Shaping an antibody interface against a Zn-dependent protease

A protein surface that mixes acidic side chains, exposed nonpolar groups and backbone available for hydrogen bonding poses a problem of matching. A binder must displace water from all three, and every polar group it buries needs a new partner. Here the surface belongs to a Zn-dependent protease with an MMP-like domain, and the binder is an antibody Fv.

Target sequence: MPVRMSDDDFDGLVSDALDTIPAELTDAIDNVVILVEAHNPEAPDILGLYHGVALTSRDHDYGGFLPDTITIYREPILAMCHSREQVVHEVAVTVIHEIAHHFGIDDAWLHANGWG

Starting design: VH: QVQLQQSGPRLVRPSQTLSLTCAISGDSIRLGLKAWSWIRQSPSRGLEWLGRTQLTIKWKNDYAVSVKSRITVNPDTSRNQFTLQLNSVTPEDTALYYCARIDYFLDEVPSVVLHYWGQGTLVTVSS VL: QSALTQPASVSGSPGQSITISCTGTSSDIGRYNYVNWYQQHPDKAPKVLLYEVSKRPSGVSSRFSGSKSGNTASLTISGLQAEDQADYHCSSSNKDKKYVFGGGTKLTVL

Computed backbone of the complex, before any changes:
């Protein structure tokens, strides 16, 4: 059965997952904020998405100094997980893959380091 | 219903460390488009932003140039609070200190708003 | 010194309109819309009145309006009331300075 938890419990597991990400990846990242949302309305099955805050802007030049975001989608993650440990792992994988795709880290590195 | 409650000593001797705590209720220090900030206010300098801590993928701190060498802002996720430490204080550091939350979105608009403020703590630096 | 320049004081009579200016550089005011205004009554923390130059949070009276032209932002208070007597602070954010305030303006209602 899919795991169930409160939104606060999920946010705690996201925080735990972020602590597991290798320092060499997190040190290369500047000014990126993690968000949690229920799902992506345009793509309800995706687990995460990297985007710039300027892409969420509707009508103004924001100068590029607002943080970029990685959004973690709670509903599709919970639907595929059967334990809190699986949630922590899946969130970490999701974040790492969004970082990797945005910054051009190849799939071979991810596989070789256990994130494939 | 977000509330920021400050605590800490009101008298600090020169050359010592000023330490203040900001406890958060009605919100989590983790996650979201927000940051946790310290501001001070004095008659001679008005409002002065000191620094912030923000959870990105890891905790990231930014500090005002004027205090950068002496300041640390520390999150404490287990107690849902954050602290200010300002080392080597002088009488010039006497001020009313506020903690505040920076909101990077307000009403679905990107912003940089000090939306919620603590009650303020007047700290006097003297011998 | 304050990075943003405000008049030290301004006054008006009940029912009048008053305007408070806030001047900075192109990177502070002119180029970007990260200009906020805060109201501060005595012995109280500041409270946001306007953000993004002219937007009002829920619960803020429409008597408060904002604009900018060039490197100067303006707060206008119409229909001045006794409770508007307070200090008013502008702020801006940018990549270089992070978060800066004006020197503040004391509004006296006569």
């Amino acid at each position: 059965m899919p795991v169930r938890m409160s939104d606060d419990d999920f946010d705690g597991l996201v925080s735990d997952a972020l602590d597991t990400i290798p320092a060499e990846l997190t040190d290369a990242i500047d000014n990126v904020v993690i968000l949690v949302e229920a799902h992506n309305p345009e793509a309800p099955d995706i687990l995460g998405l990297y985007h710039g805050v300027a892409l969420t802007s509707r009508d103004h030049d924001y100068g590029g100094f607002l943080p970029d975001t990685i959004t973690i989608y709670r509903e599709p993650i919970l639907a595929m997980c059967h334990s809190r440990e699986q949630v922590v792992h899946e969130v970490a994988v999701t974040v790492i893959h969004e970082i990797a795709h945005h910054f051009g880290i190849d799939d071979a590195w991810l596989h070789a380091n256990g994130w494939g | 219903q977000v509330q920021l409650q400050q605590s800490g000593p009101r008298l600090v001797r020169p050359s010592q460390t000023l330490s203040l705590t900001c406890a958060i209720s009605g919100d989590s220090i983790r996650l979201g488009l927000k940051a946790w900030s310290w501001i001070r206010q004095s008659p001679s300098r008005g409002l002065e932003w000191l620094g912030r801590t923000q959870l990105t993928i890891k905790w990231k701190n930014d500090y005002a140039v004027s205090v950068k060498s002496r300041i640390t802002v520390n999150p404490d996720t287990s107690r849902n609070q954050f602290t200010l430490q300002l080392n080597s204080v002088t009488p010039e550091d006497t001020a009313l200190y506020y903690c505040a939350r920076i909101d990077y979105f307000l009403d679905e608009v990107p912003s940089v708003v000090l939306h919620y403020w603590g009650q303020g703590t007047l700290v006097t630096v003297s011998s | 010194q304050s990075a943003l320049t405000q008049p030290a004081s301004v006054s008006g009579s009940p029912g009048q309109s008053i305007t408070i200016s806030c001047t900075g550089t192109s990177s502070d005011i002119g180029r970007y819309n990260y200009v906020n205004w805060y109201q501060q009554h005595p012995d109280k923390a500041p409270k946001v009145l306007l953000y993004e130059v002219s937007k009002r949070p829920s619960g803020v009276s429409s008597r408060f309006s904002g604009s900018k032209s060039g490197n100067t932002a303006s707060l206008t208070i119409s229909g001045l009331q006794a409770e508007d007597q307070a200090d008013y602070h502008c702020s801006s954010s940018n990549k270089d300075k992070k978060y800066v305030f004006g020197g503040g303006t004391k509004l006296t209602v006569l």

All structures and binding effects below are computed from a model's assessment of the interface, and none is measured. Antibody residues carry the prefix H: for the heavy chain or L: for the light chain and are numbered sequentially along each, while target residues have no prefix. Each variant is made from, and compared with, the best design so far, called the incumbent.

The first mutation is H:I57L, in CDR-H2. H:Ile57 rests against Thr26, Ile29, Val32, Ile34 and Ile99, and forms a backbone hydrogen bond with Val32. The predicted outlook for binding is positive, and the variant becomes the incumbent. Leucine retains the backbone bond and the contacts with Thr26, Ile29 and Ile34, while H:Tyr104 gains Leu66. Moving the branch away from the backbone may ease the fit in this largely nonpolar patch, although the contacts alone do not explain the gain.

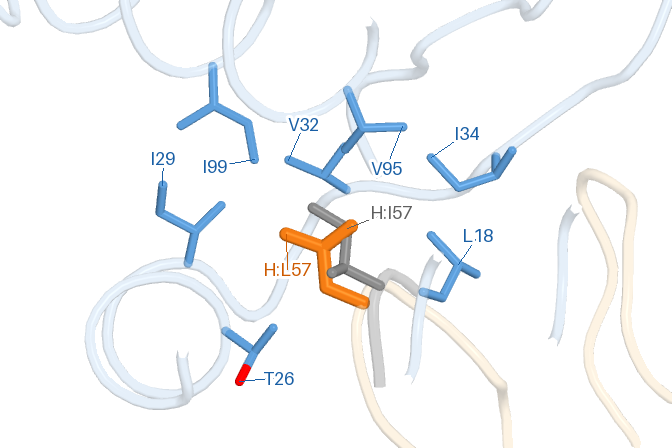
H:I57L near Thr26, Ile29, Val32 and Ile34, with the old side chain gray, the new one orange and target residues blue. In every panel, a dashed line is a polar contact in that particular model; some don't hold up in repeat predictions, and the text doesn't count them.

In CDR-L3, L:S93I replaces a serine that touches Phe65. The binder carrying this mutation is predicted to outperform the incumbent and takes its place. Isoleucine meets the same ring, probably offering it more nonpolar surface. The surroundings also adjust: L:Lys97 replaces L:Lys95 against Phe65, L:Asn33 leaves His60, and L:Tyr34 loses its hydrogen bond to the Tyr62 backbone.

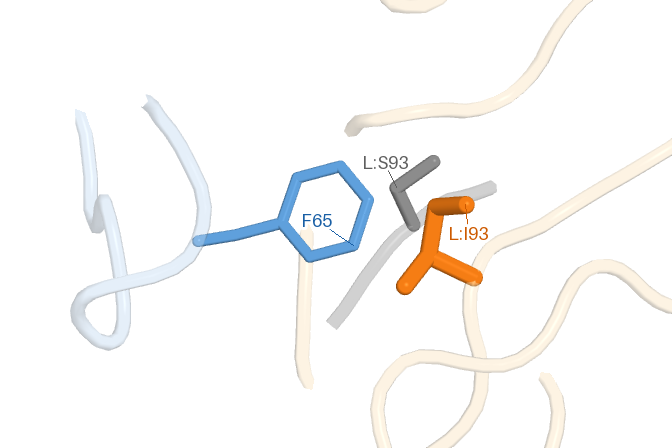
L:S93I beside target Phe65.

H:L31S changes a CDR-H1 leucine lying against Asp11, Val14 and Ile34. The computed consequence is preserved binding, so the incumbent stays. Serine makes no lasting target contact, and neighboring H:Gly32 loses its backbone bond to Ile34, while L:Tyr34 regains its bond to Tyr62. Either these changes offset one another or the leucine contributes less than its contacts suggest.

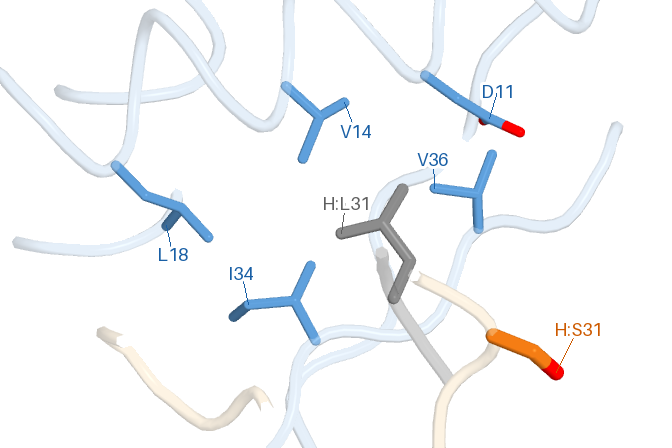
H:L31S with target Asp11, Val14 and Ile34.

H:L57V shortens the leucine that, in the incumbent, contacts Thr26, Ile29, Val32 and Ile34. Introduce it and the result is a predicted decline in binding, so leucine is retained. Valine keeps the backbone bond to Val32 but no longer packs against that residue, and a salt bridge gained between H:Lys60 and Asp30 does not make up the difference. The shorter side chain probably fills the patch less well.

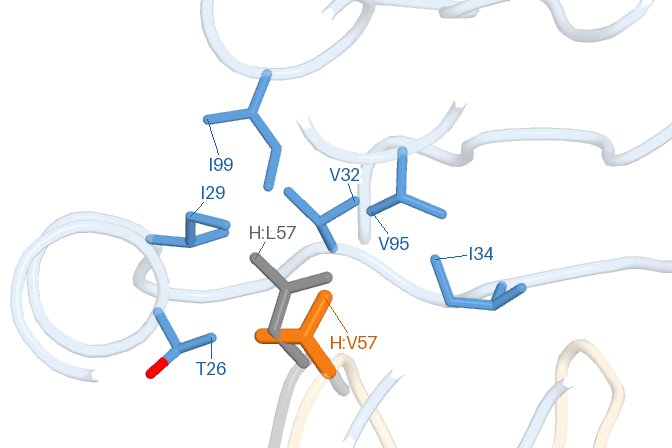
H:L57V among target Thr26, Ile29, Val32 and Ile34.

L:Y34V removes a CDR-L1 aromatic ring that leans on Leu66. According to the model, this likely has no effect on binding, and the incumbent is unchanged. Valine touches Tyr62 instead, so one nonpolar contact appears to substitute for another.

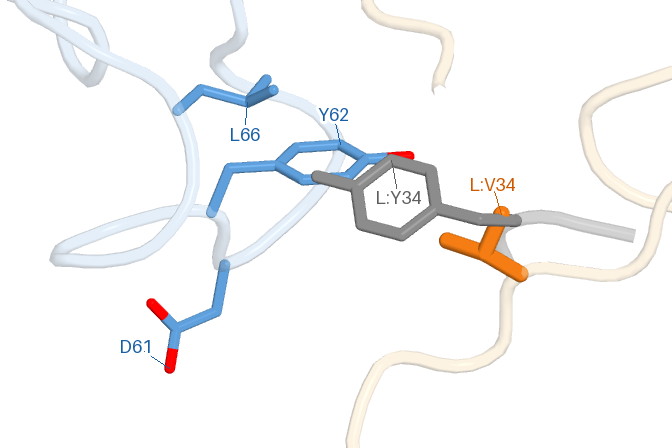
L:Y34V near target Asp61, Tyr62 and Leu66.

H:L31E puts a carboxylate in place of the leucine beside Asp11, Val14 and Ile34. What it does, in the prediction, is leave binding as it was, and it is not adopted. Glutamate finds no stable partner. The bond from H:Gly32 to Ile34 disappears, as do the contacts of H:Leu33 with Val33 and L:Tyr34 with Leu66. The contacts do not explain why these losses are tolerated, but serine and glutamate together suggest that this position is permissive.

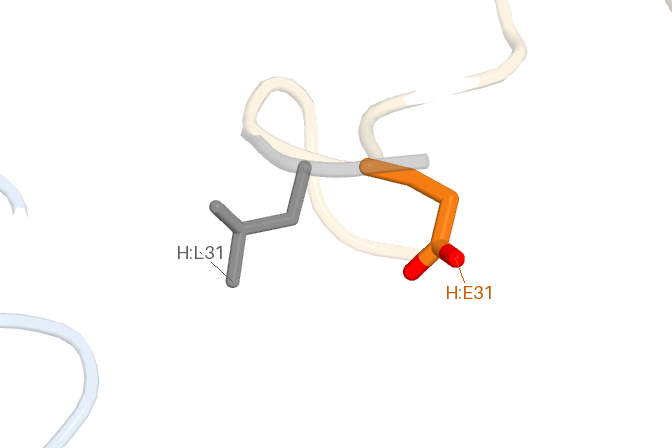
H:L31E with the old binder laid onto the new pose, and no target residue close enough to be drawn.

Next door, H:R30Q neutralizes an arginine that only grazes Asp11, Gly12 and Ser15. The modelled outlook is favorable, making this variant the incumbent. Glutamine forms a hydrogen bond with Ser15, and one well-placed polar interaction on this helix is plausibly worth more than a loosely held charge.

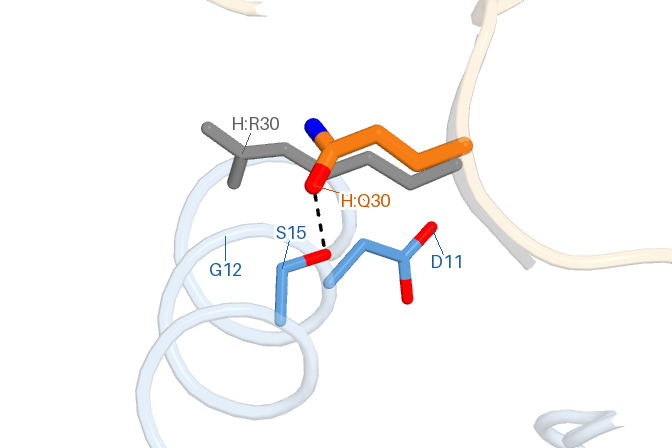
H:R30Q beside target Asp11, Gly12 and Ser15.

L:Y32W enlarges a CDR-L1 tyrosine that at this stage just brushes Asp61. The binder carrying tryptophan is expected to match the incumbent, which therefore stays. The larger ring does settle against Asp61, but an aspartate probably offers little reward for added aromatic surface.

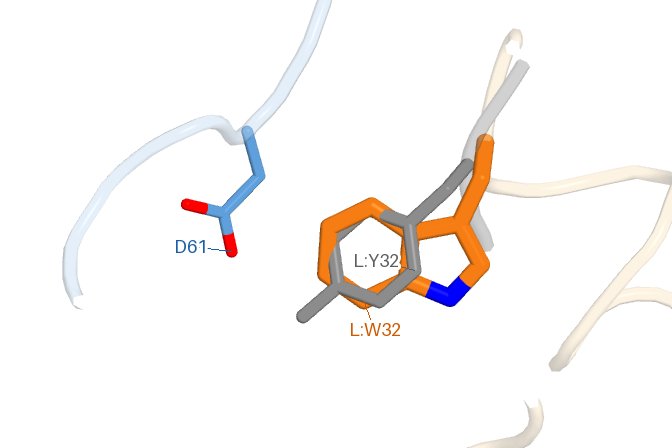
L:Y32W next to target Asp61.

L:K97Y replaces a CDR-L3 lysine that donates a hydrogen bond to the Gly64 backbone and lies along Phe65. The predicted consequence is weakened binding, and lysine is kept. Tyrosine touches both residues but lacks the hydrogen bond. Lysine seems to suit this loop because it provides both a hydrocarbon stem for the ring and a flexible donor for the backbone.

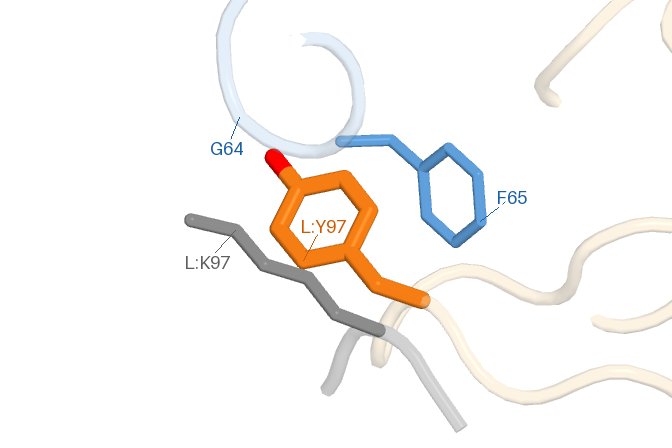
L:K97Y with target Gly64 and Phe65.

In CDR-H2, H:L55R exchanges a leucine that contacts only Leu18. Introduce arginine and the computed binding improves, giving a new incumbent. Arginine still rests on Leu18, and adds a hydrogen bond to the Ser15 backbone and a salt bridge with Asp19. These additions apparently outweigh the loss of the H:Thr56 contact with Val32 and of a salt bridge between L:Arg31 and Asp61. A long charged side chain can preserve a nonpolar contact while reaching polar partners beyond it.

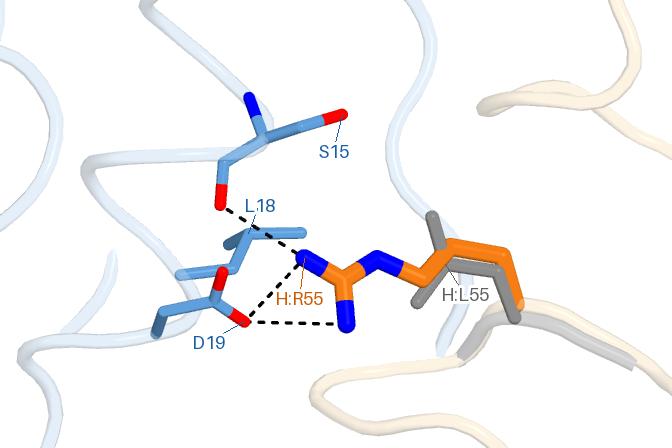
H:L55R alongside target Ser15, Leu18 and Asp19.

The next variant combines H:Q30R, H:V109P and L:Y34V. Beforehand, H:Gln30 bonds to Ser15, H:Val109 in CDR-H3 has no persistent target contact, and L:Tyr34 touches Tyr62, Phe65 and Leu66. According to the model, the combination likely enhances binding, and all three mutations are carried forward. The restored arginine now makes a salt bridge with Asp8, bonds to its backbone, and lies against Gly12 and Ser15. Proline remains out of contact, and L:Val34 touches only Phe65. Elsewhere H:Leu106 gains Leu66, while H:Leu31 loses Ile34 and H:Leu33 loses Val33 and Leu35.

Proline may restrain CDR-H3 in a useful shape, but no single mutation can take the credit. In earlier backgrounds, glutamine is predicted to be better than arginine at H:30 and L:Y34V to be neutral, so the value of these residues may depend on their context.

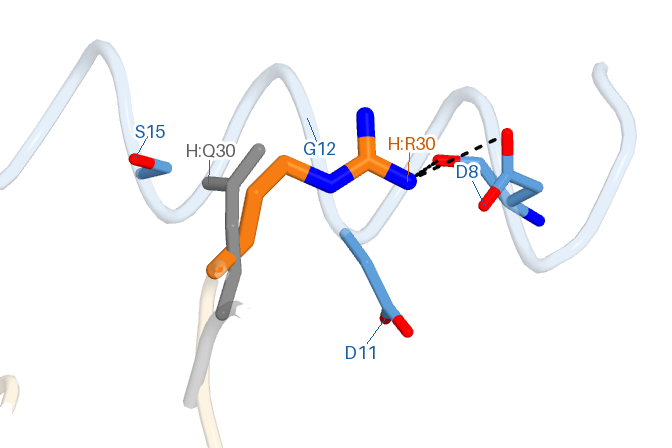
H:Q30R near target Asp8, Asp11, Gly12 and Ser15.

H:G32M adds a side chain to the CDR-H1 glycine whose backbone pairs with that of Ile34. What this does is sharply reduce predicted binding, and glycine stays. Methionine reaches Ser15, Leu18 and Ile34, but the backbone bond is gone. Both H:31 variants lose that bond without a penalty, so its loss is unlikely to be the whole explanation. More probably the added bulk obstructs the loop's close approach, or the loop needs a conformation that favors glycine.

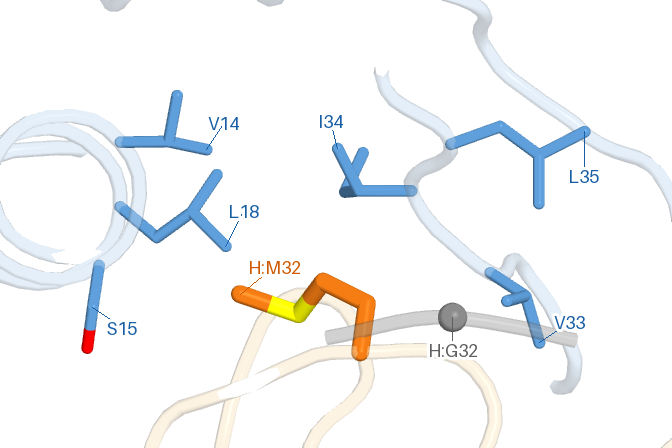
H:G32M among target Val14, Ser15, Leu18 and Ile34.

H:E108D shortens a CDR-H3 glutamate that makes only glancing contact with Ser57 and Arg58. The predicted outlook is neutral, and the incumbent stands. Aspartate nestles against Leu55, Thr56 and Ser57, bonding to both the side chains and the backbone of the latter two, while H:Pro110 gains Leu55. The new hydrogen bonds may merely repay the cost of stripping water from these polar groups.

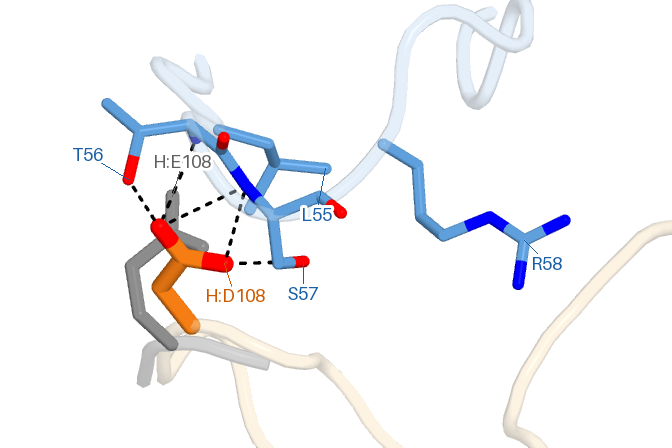
H:E108D with target Leu55, Thr56, Ser57 and Arg58.

H:L57Q places an amide where leucine meets Thr26, Ile29, Val32 and Ile34. The binder carrying it is predicted to fall far short of the incumbent and is set aside. Glutamine keeps the backbone pairing with Val32 and adds hydrogen bonds to the backbones of Thr26, Ile29 and Val32, but stops packing against Val32 and Ile34. Nearby, H:Thr56 gains Val32 and H:Lys58 loses Thr26. Extra hydrogen bonds appear to be a poor exchange for hydrocarbon that fits this patch.

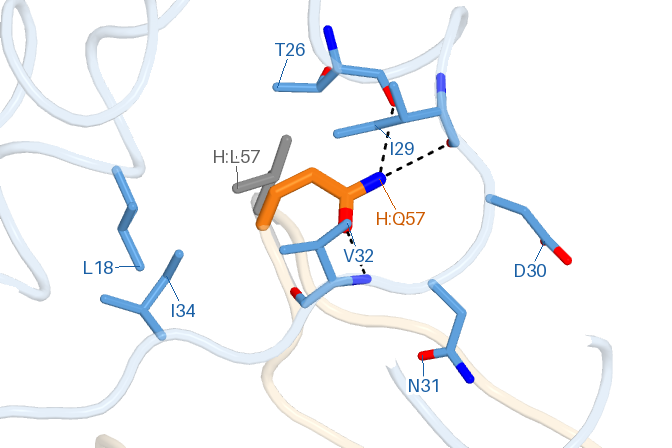
H:L57Q near target Thr26, Ile29, Val32 and Ile34.

L:Y32V replaces a tyrosine that now bonds to the Asp61 backbone and rests against Tyr62 and Phe65. The computed consequence is essentially unchanged binding, so tyrosine is retained. Valine only skims Asp61 and Tyr62, while L:Val34 picks up Tyr62, which may compensate. Together with the tryptophan variant, this suggests that side-chain size matters little here.

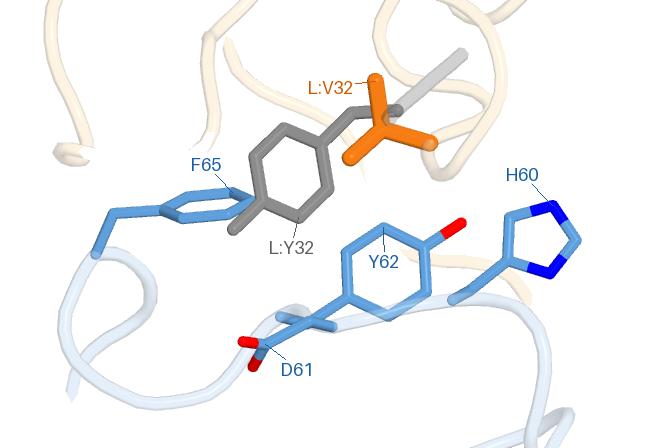
L:Y32V beside target His60, Asp61, Tyr62 and Phe65.

The best design overall is the incumbent produced by the triple mutation, and its predicted binding is far better than that of the starting design. It carries H:L55R, H:I57L, H:V109P, L:Y34V and L:S93I, with H:30 back at its original arginine.

Final design: VH: QVQLQQSGPRLVRPSQTLSLTCAISGDSIRLGLKAWSWIRQSPSRGLEWLGRTQRTLKWKNDYAVSVKSRITVNPDTSRNQFTLQLNSVTPEDTALYYCARIDYFLDEPPSVVLHYWGQGTLVTVSS VL: QSALTQPASVSGSPGQSITISCTGTSSDIGRYNVVNWYQQHPDKAPKVLLYEVSKRPSGVSSRFSGSKSGNTASLTISGLQAEDQADYHCSSINKDKKYVFGGGTKLTVL

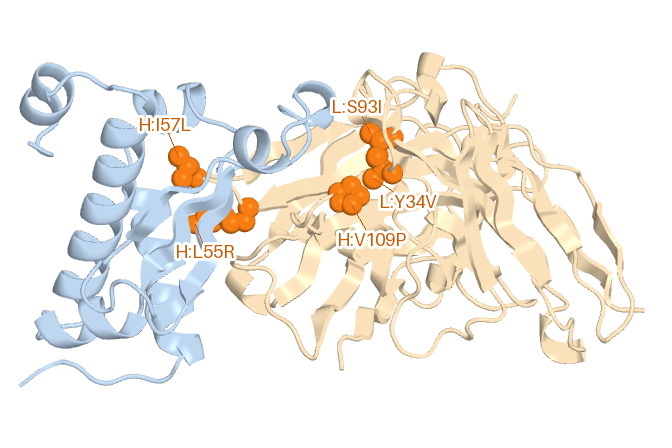
The whole final complex, with the target pale blue, the binder pale orange and the side chains that differ from the start as orange spheres.

Against this target, the predictions favor a close fit along the strand containing Val32 and Ile34. That means leucine at H:57, in preference to isoleucine, valine and especially glutamine, and glycine at H:32, where methionine is very costly. Along the acidic helix they favor long side chains that donate hydrogen bonds: arginine at H:55 to span Ser15, Leu18 and Asp19, and at H:30 either glutamine for Ser15 or, in the final combination, arginine for Asp8. Around Phe65 they favor nonpolar isoleucine at L:93 and lysine over tyrosine at L:97.

H:Pro109 and L:Val34 are supported as improvements only within their combination, while H:31, H:108 and L:32 tolerate the substitutions tried without predicted benefit. The changes to avoid, by these predictions, are added bulk at H:32, a shorter or polar side chain at H:57, and an aromatic replacement for the lysine at L:97, even when such a change creates new contacts.